A binder for the Mcm6 C-terminal winged-helix domain-containing protein from Babesia faces a chemically mixed surface. The target's helices display tyrosine rings and aliphatic side chains beside polar and charged groups. Covering the nonpolar parts is generally favorable, but any polar group that loses its water in the process needs a new partner.

Target sequence: MSNLQSPSNLYVEFGAYVHFAYYIGVYLIQRCPNEACNENQLVNWYLERYRGLLSQTDASLSKLQLLYGKLINNLLRDECLTVFEETSEGRIVKKHPSFFVWAWRSQAKSHEYNVLHL

Starting minibinder, 76 residues: MSEEDVRQEMELLKDMQKGLSIEAKISALSSALEYTKEFLDWFEKNPSEEYKGFIEWAKTKIRAYQILIRKYKAMQ

Structure prediction before any mutation:
Amino acid sequence: MSNLQSPSNLYVEFGAYVHFAYYIGVYLIQRCPNEACNENQLVNWYLERYRGLLSQTDASLSKLQLLYGKLINNLLRDECLTVFEETSEGRIVKKHPSFFVWAWRSQAKSHEYNVLHL
Amino acid sequence: MSEEDVRQEMELLKDMQKGLSIEAKISALSSALEYTKEFLDWFEKNPSEEYKGFIEWAKTKIRAYQILIRKYKAMQ
């Protein structure tokens, strides 16, 4: 009997997570009314510009969208983002008051380069 | 911007790109460099105390990108 439960290859390296957090934070400040934006728009904007930096070059766009969509939950948990509003088309998020620049630099310096699994 | 911050950023970037060809690494870093320079210019034209961290981090990223691009081009 073959085991069809393969290990998930959907993961985000710590560097990619930090990179994602920084640039969506810039996008929120620079381009978004009230510094708030739909979570899917953030993911799509990021992947359109930065997917070339990612080692997972064989992943389909839809898989990357799913993977990076799940990272929004990690950013909410890490107090980098906060939910401004919930809509039928997803959550509208904005920077958390303790947004990320200082917290993430401190965390990155204190952590080894771990692969994050989603 | 400190030397340690630049080194940390470089290590994160190396890890992100670990499986890419040298050519792909250079291309992606060059694009990210140009986008980040554009963001930094915007922050400098729209100053605020709340952007200070983003500005410092942008300068760190720019330095890290420049160093890695130079290193990888020398390896070709």
């Amino acid at each position: 009997m073959s085991n069809l439960q393969s290990p998930s290859n959907l993961y985000v390296e710590f560097g990619a997570y930090v990179h994602f957090a920084y640039y969506i934070g810039v996008y929120l400040i620079q381009r978004c009314p009230n510094e708030a934006c739909n979570e899917n728009q953030l993911v799509n904007w990021y992947l359109e510009r930065y997917r070339g930096l990612l080692s997972q070059t064989d992943a389909s766009l839809s898989k990357l969208q799913l993977l990076y969509g799940k990272l929004i939950n990690n950013l909410l948990r890490d107090e980098c983002l906060t939910v401004f509003e919930e809509t039928s088309e997803g959550r509208i998020v904005k920077k958390h008051p303790s947004f990320f620049v200082w917290a993430w630099r401190s965390q990155a310096k204190s952590h080894e380069y771990n692969v994050l699994h989603l | 911007m400190s030397e340690e911050d630049v080194r940390q950023e470089m290590e994160l970037l190396k890890d992100m790109q670990k499986g890419l060809s040298i050519e792909a690494k250079i291309s992606a870093l060059s694009s990210a460099l140009e986008y980040t320079k554009e963001f930094l210019d915007w922050f400098e034209k729209n100053p605020s105390e709340e952007y200070k961290g983003f500005i410092e981090w942008a300068k760190t990223k720019i330095r890290a990108y420049q160093i890695l691009i130079r290193k990888y081009k020398a390896m070709q």

Every structure and outcome here is computed, and none comes from a binding measurement. Each design adds mutations to the baseline, meaning the best design so far, and is compared with it. Mutations always refer to the binder.

## Design 1: Q8E/M16L

Think of Q8E/M16L as a large downgrade to predicted binding. In binder helix 1, Q8 only grazes target A108, whereas M16 nestles among target G15, A16, H19 and L53 and shares a backbone hydrogen bond with S55. The variant cannot be placed reliably. Branched leucine may fit poorly where flexible methionine sits, although Q8E could contribute.

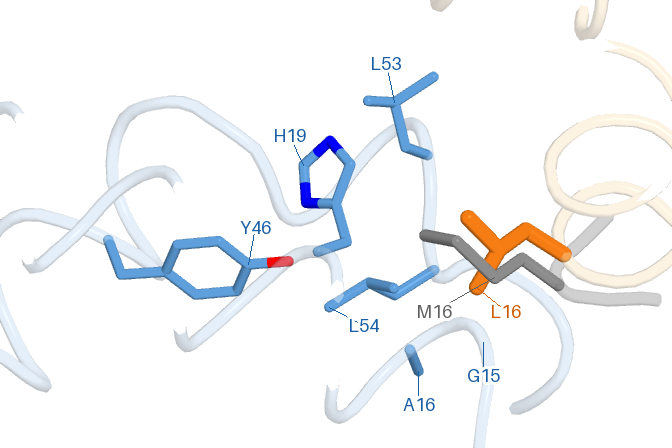
M16L near target G15, A16, H19 and L53, with the old side chain gray, the new one orange and target residues blue. In every panel, a dashed line is a polar contact in that particular model; the discussion ignores those that don't recur across predictions.

## Design 2: E11D/F39L

Next to the baseline, E11D/F39L is predicted to bind far worse. Position 11 in helix 1 loses a marginal contact with target Y113, while L39 in helix 2 still meets target Y23 and V26. The binder shifts, however, and its M16 leaves target G15 and A16. The cost may lie in that wider movement.

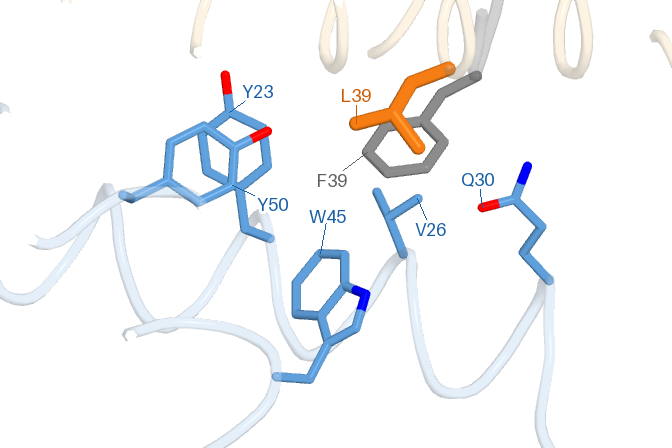
F39L beside target Y23, V26 and Q30.

## Design 3: L13D/E50Y

L13D/E50Y behaves as a compromised binder in the prediction. Position 13 in helix 1 has no lasting contact in either form. In helix 3, E50Y removes a negative charge near target E35, but the binder adopts a different pose, with its tyrosine hydrogen bonding to the backbone of target H111, E112 and N114. New bonds need not mean a better complex.

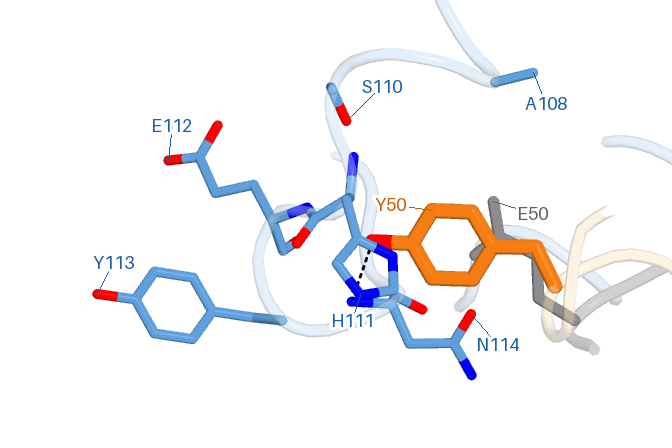
E50Y in an overlay with target H111, E112 and N114.

## Design 4: L20V/W57R

For predicted binding, L20V/W57R is very harmful. In the baseline, binder loop residue L20 rests against target S55, and W57 in helix 3 against target V18 and Y22. The variant has no dependable placement, so the effect of shortening the loop side chain cannot be separated from that of adding a charge.

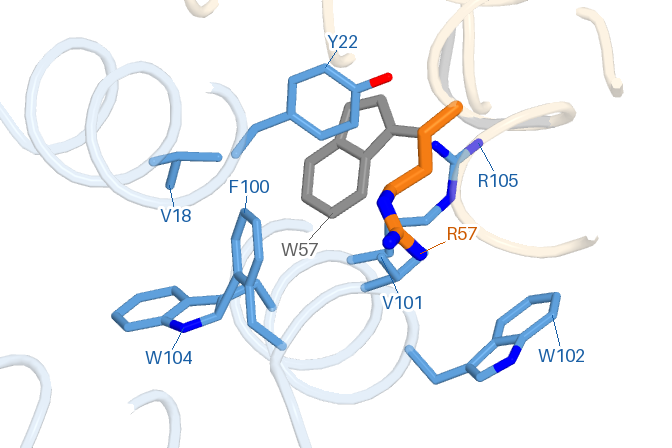
W57R in an overlay with target V18, Y22 and W104.

## Design 5: L12D/G53F

The computed affinity of L12D/G53F probably sinks below the baseline's. Position 12 in helix 1 loses touch with target G15, while F53 in helix 3 reaches target A103 and W104. Its neighbor, binder F54, gives up target G25 and K95, suggesting that the added ring may disturb existing packing.

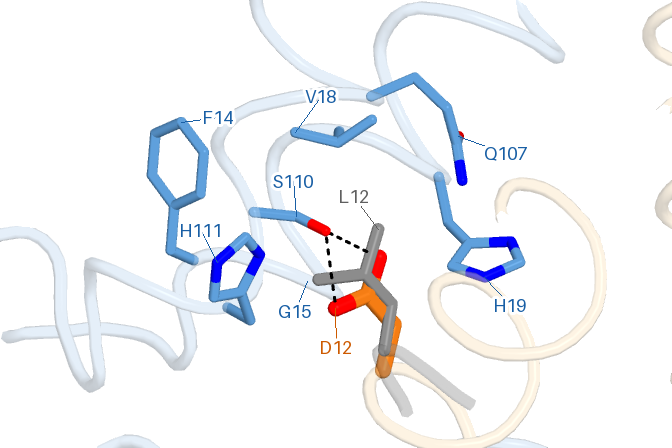
L12D near target G15, V18 and H19.

## Design 6: A28L/F54M

Think of A28L/F54M as a severe downgrade to modelled binding. Small A28 in helix 2 lies against target G52 and L53. Binder F54 spans target Y22, G25, V26, I29, K95 and F99. No convincing complex emerges for the variant. Leucine may crowd the first site, methionine may fail to replace a broad ring at the second, or both.

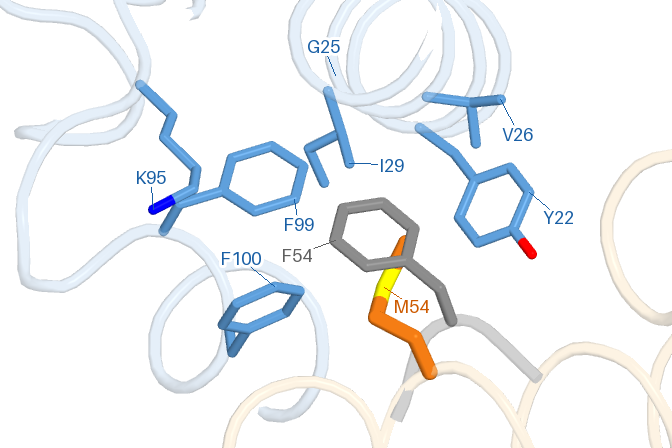
F54M among target Y22, G25, V26, I29 and F99.

## Design 7: Q8K/W57G

Compared with the baseline, Q8K/W57G is predicted to bind better. Binder K8 only brushes target Q107 and A108, and G57 keeps just a trace of the tryptophan's contact with target Y22. These local changes do not explain the gain, though a new salt bridge between binder K18 and target E13 may help. Both mutations enter the baseline.

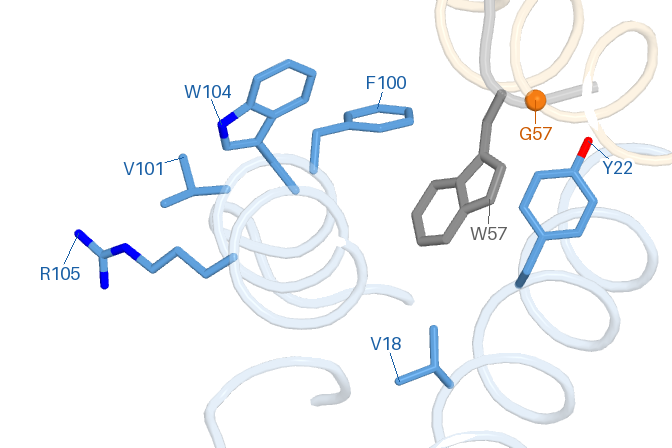
W57G near target V18, Y22 and W104.

## Design 8: Y51L/F54I

Y51L/F54I is modelled as a badly compromised binder. Both original rings project from helix 3 toward target I29, with binder F54 also covering the patch around target Y22 and V26. The variant's position is uncertain. Its replacements remain hydrophobic, so the loss suggests that size or shape matters at one or both sites.

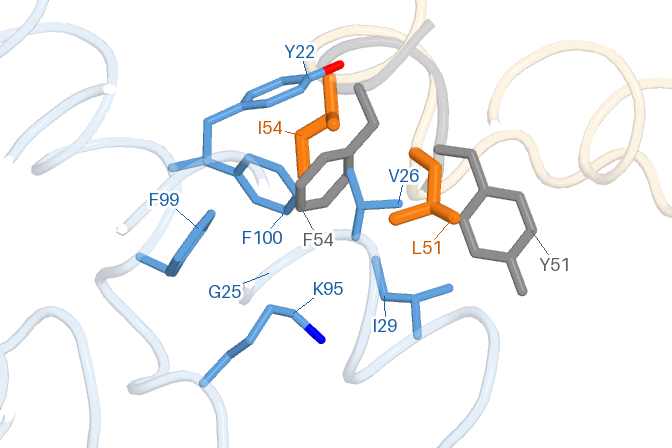
F54I and Y51L in an overlay with target Y22, V26 and I29.

## Design 9: F54I/Y65A

F54I/Y65A does great harm to predicted binding. Binder I54 keeps a backbone hydrogen bond to target Y22 but loses the ring's packing. Farther along helix 3, alanine cannot replace the hydrogen bonds from Y65 to target H19 and Y23. The salt bridge from binder K18 also disappears, and any of these losses could matter.

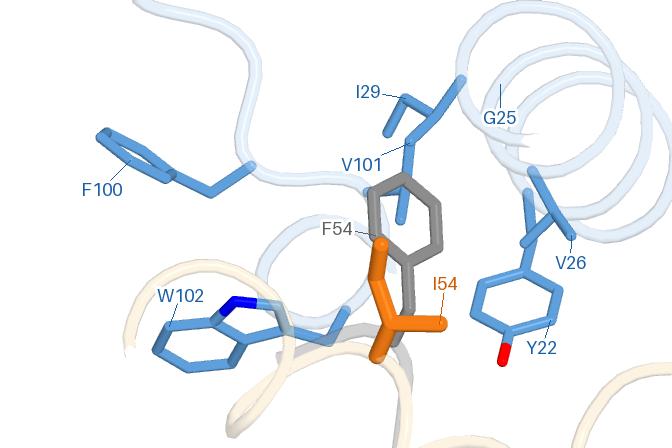
F54I beside target Y22, G25, V26 and I29.

## Design 10: Q17V/E50L

The predicted affinity of Q17V/E50L probably falls far below the baseline's. Q17 in helix 1 ordinarily touches target L53, and binder E50 sits near the like charge of target E35. Removing that repulsion sounds helpful, yet no clear binding arrangement results. Valine's modest helix propensity is one possible cause, but the contacts leave the question open.

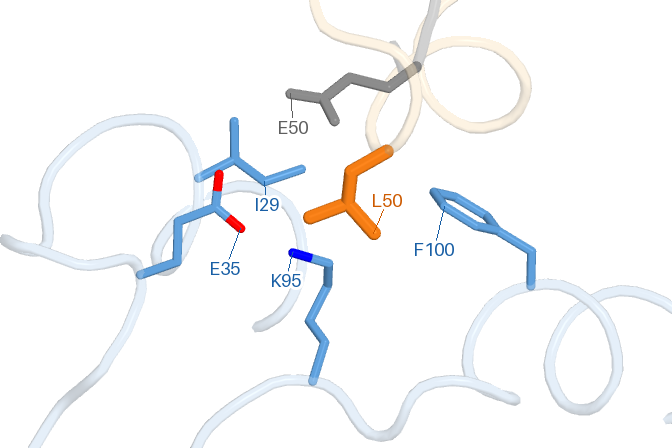
E50L in an overlay with target I29, E35 and K95.

## Design 11: F39I/E50F

Think of F39I/E50F as a major downgrade to expected binding. Isoleucine replaces a ring lying against target Y23, V26 and Q30, while phenylalanine replaces the acid near target E35. Without a trustworthy pose, the cause is unclear. As in designs 3 and 10, removing the charge at binder position 50 does not rescue the pair.

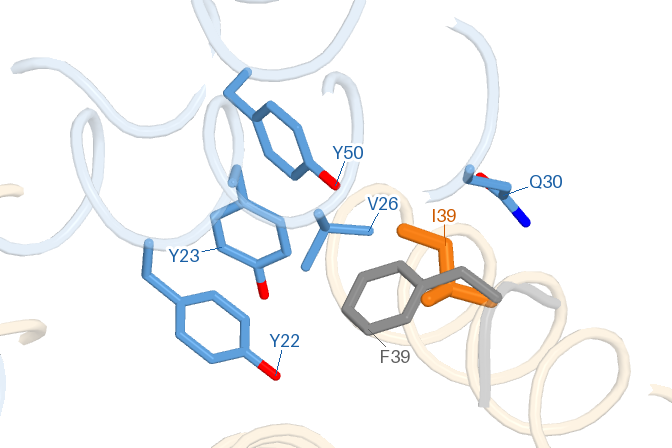
F39I in an overlay with target Y23, V26 and Q30.

## Design 12: E9K/K61R

Next to the baseline, E9K/K61R is expected to bind much worse. E9 in helix 1 hydrogen bonds to target Q107, and K61 in helix 3 lies along target Y22 and Y23. The variant finds no well-defined pose. Either the charge reversal or arginine's broader tip might be responsible.

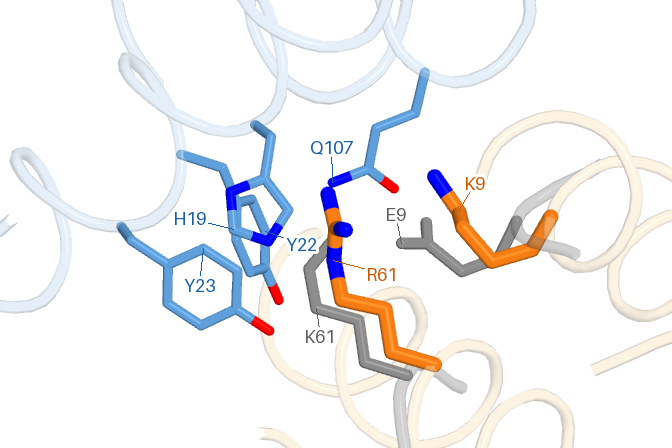
K61R and E9K with target Y22, Y23 and Q107.

## Design 13: L12D/Y35E

L12D/Y35E behaves as an improved binder in the prediction. In helix 2, Y35 simply leans on target R49 and Y50, whereas glutamate forms a salt bridge with the arginine and a hydrogen bond with the tyrosine. This polar match plausibly helps, although neither mutation is isolated. Binder D12 keeps contact with target G15, unlike in design 5, so its behavior depends on context. Both mutations join the baseline.

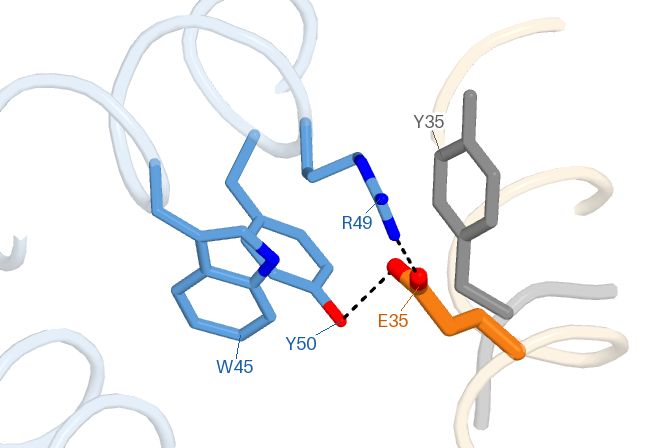
Y35E beside target W45, R49 and Y50.

## Design 14: E11Q/A58L

For predicted binding, E11Q/A58L is essentially inconsequential. Binder position 11 stays disengaged. In helix 3, position 58 exchanges a backbone hydrogen bond to target Y22 for nonpolar contact with target V26, while binder F54 loses target I29. Gains and losses may cancel, and the baseline is retained.

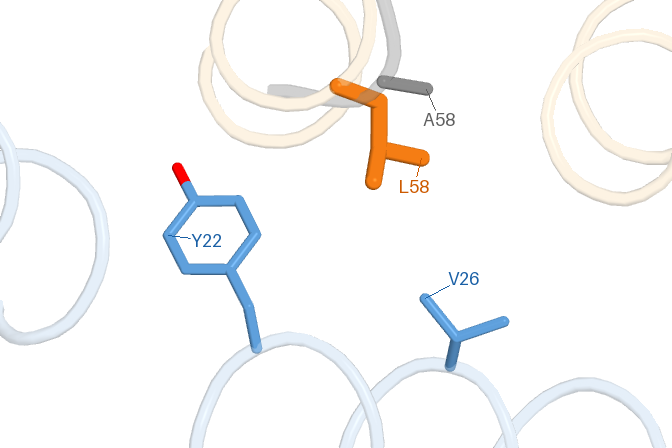
A58L beside target Y22 and V26.

## Design 15: K8H/Q17W

The modelled affinity of K8H/Q17W probably drops far below the baseline's. Binder H8 engages target R105, and W17 maintains contact with target L53. Elsewhere, binder M16 loses target G15 and a hydrogen bond to S55, and binder D15 approaches the like charge of target E13. Helix 1 appears to settle less favorably.

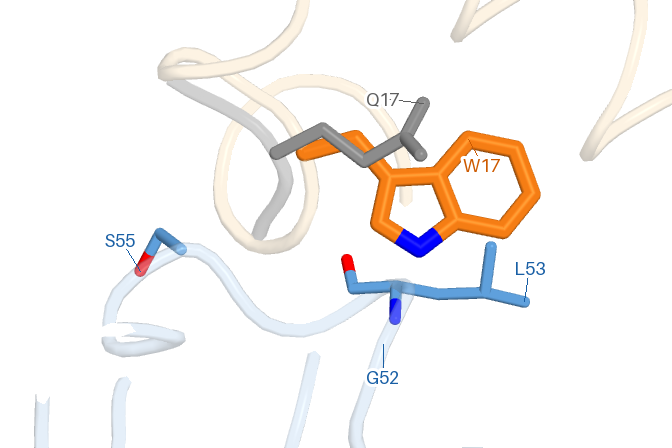
Q17W near target G52, L53 and S55.

## Design 16: F39Q/A58V

Think of F39Q/A58V as roughly neutral for predicted binding. Binder Q39 preserves contact with target Y23 and V26 and hydrogen bonds to target Y50, a partner that binder E35 loses. Binder V58 only skims target Y22. A polar side chain can apparently stand in for the ring at 39 here, but neither mutation is kept.

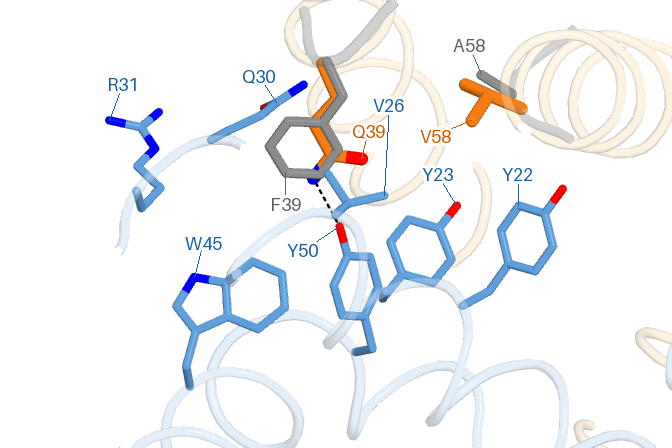
F39Q and A58V with target Y22, Y23, V26 and Y50.

## Design 17: T36P/A58F

Against the baseline, T36P/A58F is predicted to bind far worse. Proline removes the hydrogen bond from binder T36 to target Y23 and, lacking a backbone amide hydrogen, may distort helix 2. Binder F58 reaches target Y22, Y23 and V26, but binder D12 and M16 both leave target G15. Crowding by the new ring could also contribute.

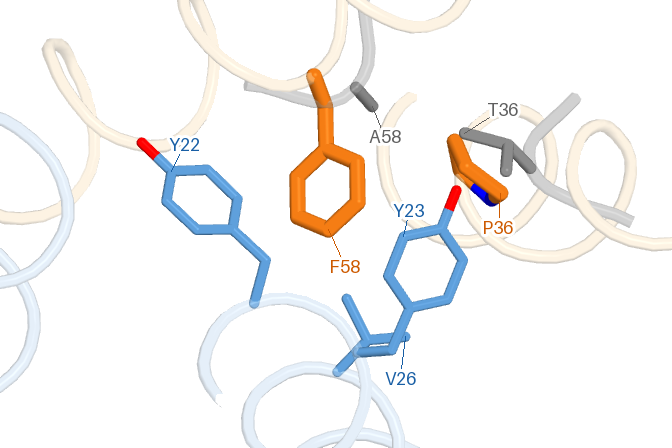
A58F and T36P beside target Y22, Y23 and V26.

## Design 18: E35Y/F39D

E35Y/F39D is modelled as about equivalent to the baseline. Restoring binder Y35 removes the salt bridge to target R49, but D39, one helical turn away, forms its own while giving up target Y23 and W45. This suggests that either position can supply the arginine's acidic partner. The baseline stays unchanged.

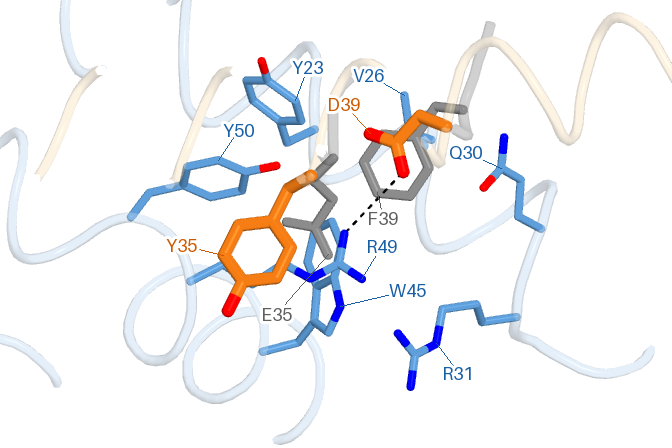
F39D and E35Y with target V26, R49 and Y50.

## Design 19: A28L/F43R

For computed binding, A28L/F43R is highly damaging. In helix 2, A28 sits against target G52 and L53, and F43 covers target V26, I29 and Q30. The variant cannot be positioned with confidence. Arginine may be costly to bury on that largely nonpolar patch, and A28L again accompanies a large loss, though never on its own.

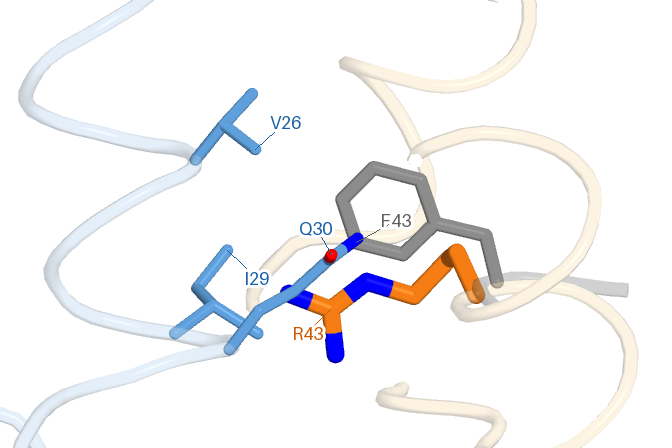
F43R in an overlay with target V26, I29 and Q30.

## What the predictions favor

The best overall is design 13, which carries Q8K/L12D/Y35E/W57G and is predicted to bind far better than the start.

Final sequence: MSEEDVRKEMEDLKDMQKGLSIEAKISALSSALEETKEFLDWFEKNPSEEYKGFIEGAKTKIRAYQILIRKYKAMQ

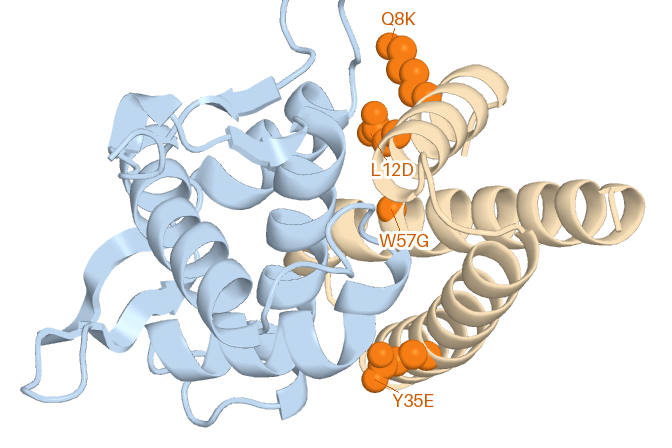
The final complex, with the target pale blue, the binder pale orange and side chains that differ from the start as orange spheres.

Because the mutations come in pairs, preferences at single positions are inferences. The predictions favor aromatic cover for the target surface around Y22, V26 and I29, supplied by binder F54 together with W42, F43 and Y51. They also favor flexible M16 against target G15, A16 and H19, and small A28 against target G52 and L53.

Around this packing, the favored binder offers hydroxyl groups from T36 and Y65 to target Y23, lays K61 along target Y22 and Y23, and presents an acid to target R49 from position 35 or, alternatively, 39. Some positions allow latitude: in the combinations examined, binder 39 accepts glutamine or aspartate, 58 accepts valine or leucine, and 57 needs no large ring.

The predictions argue against aliphatic replacements for binder F54 or F39, extra bulk at 28, proline at 36 and arginine at 43. Above all, they discourage adding a local contact at the cost of dislodging binder M16 or F54.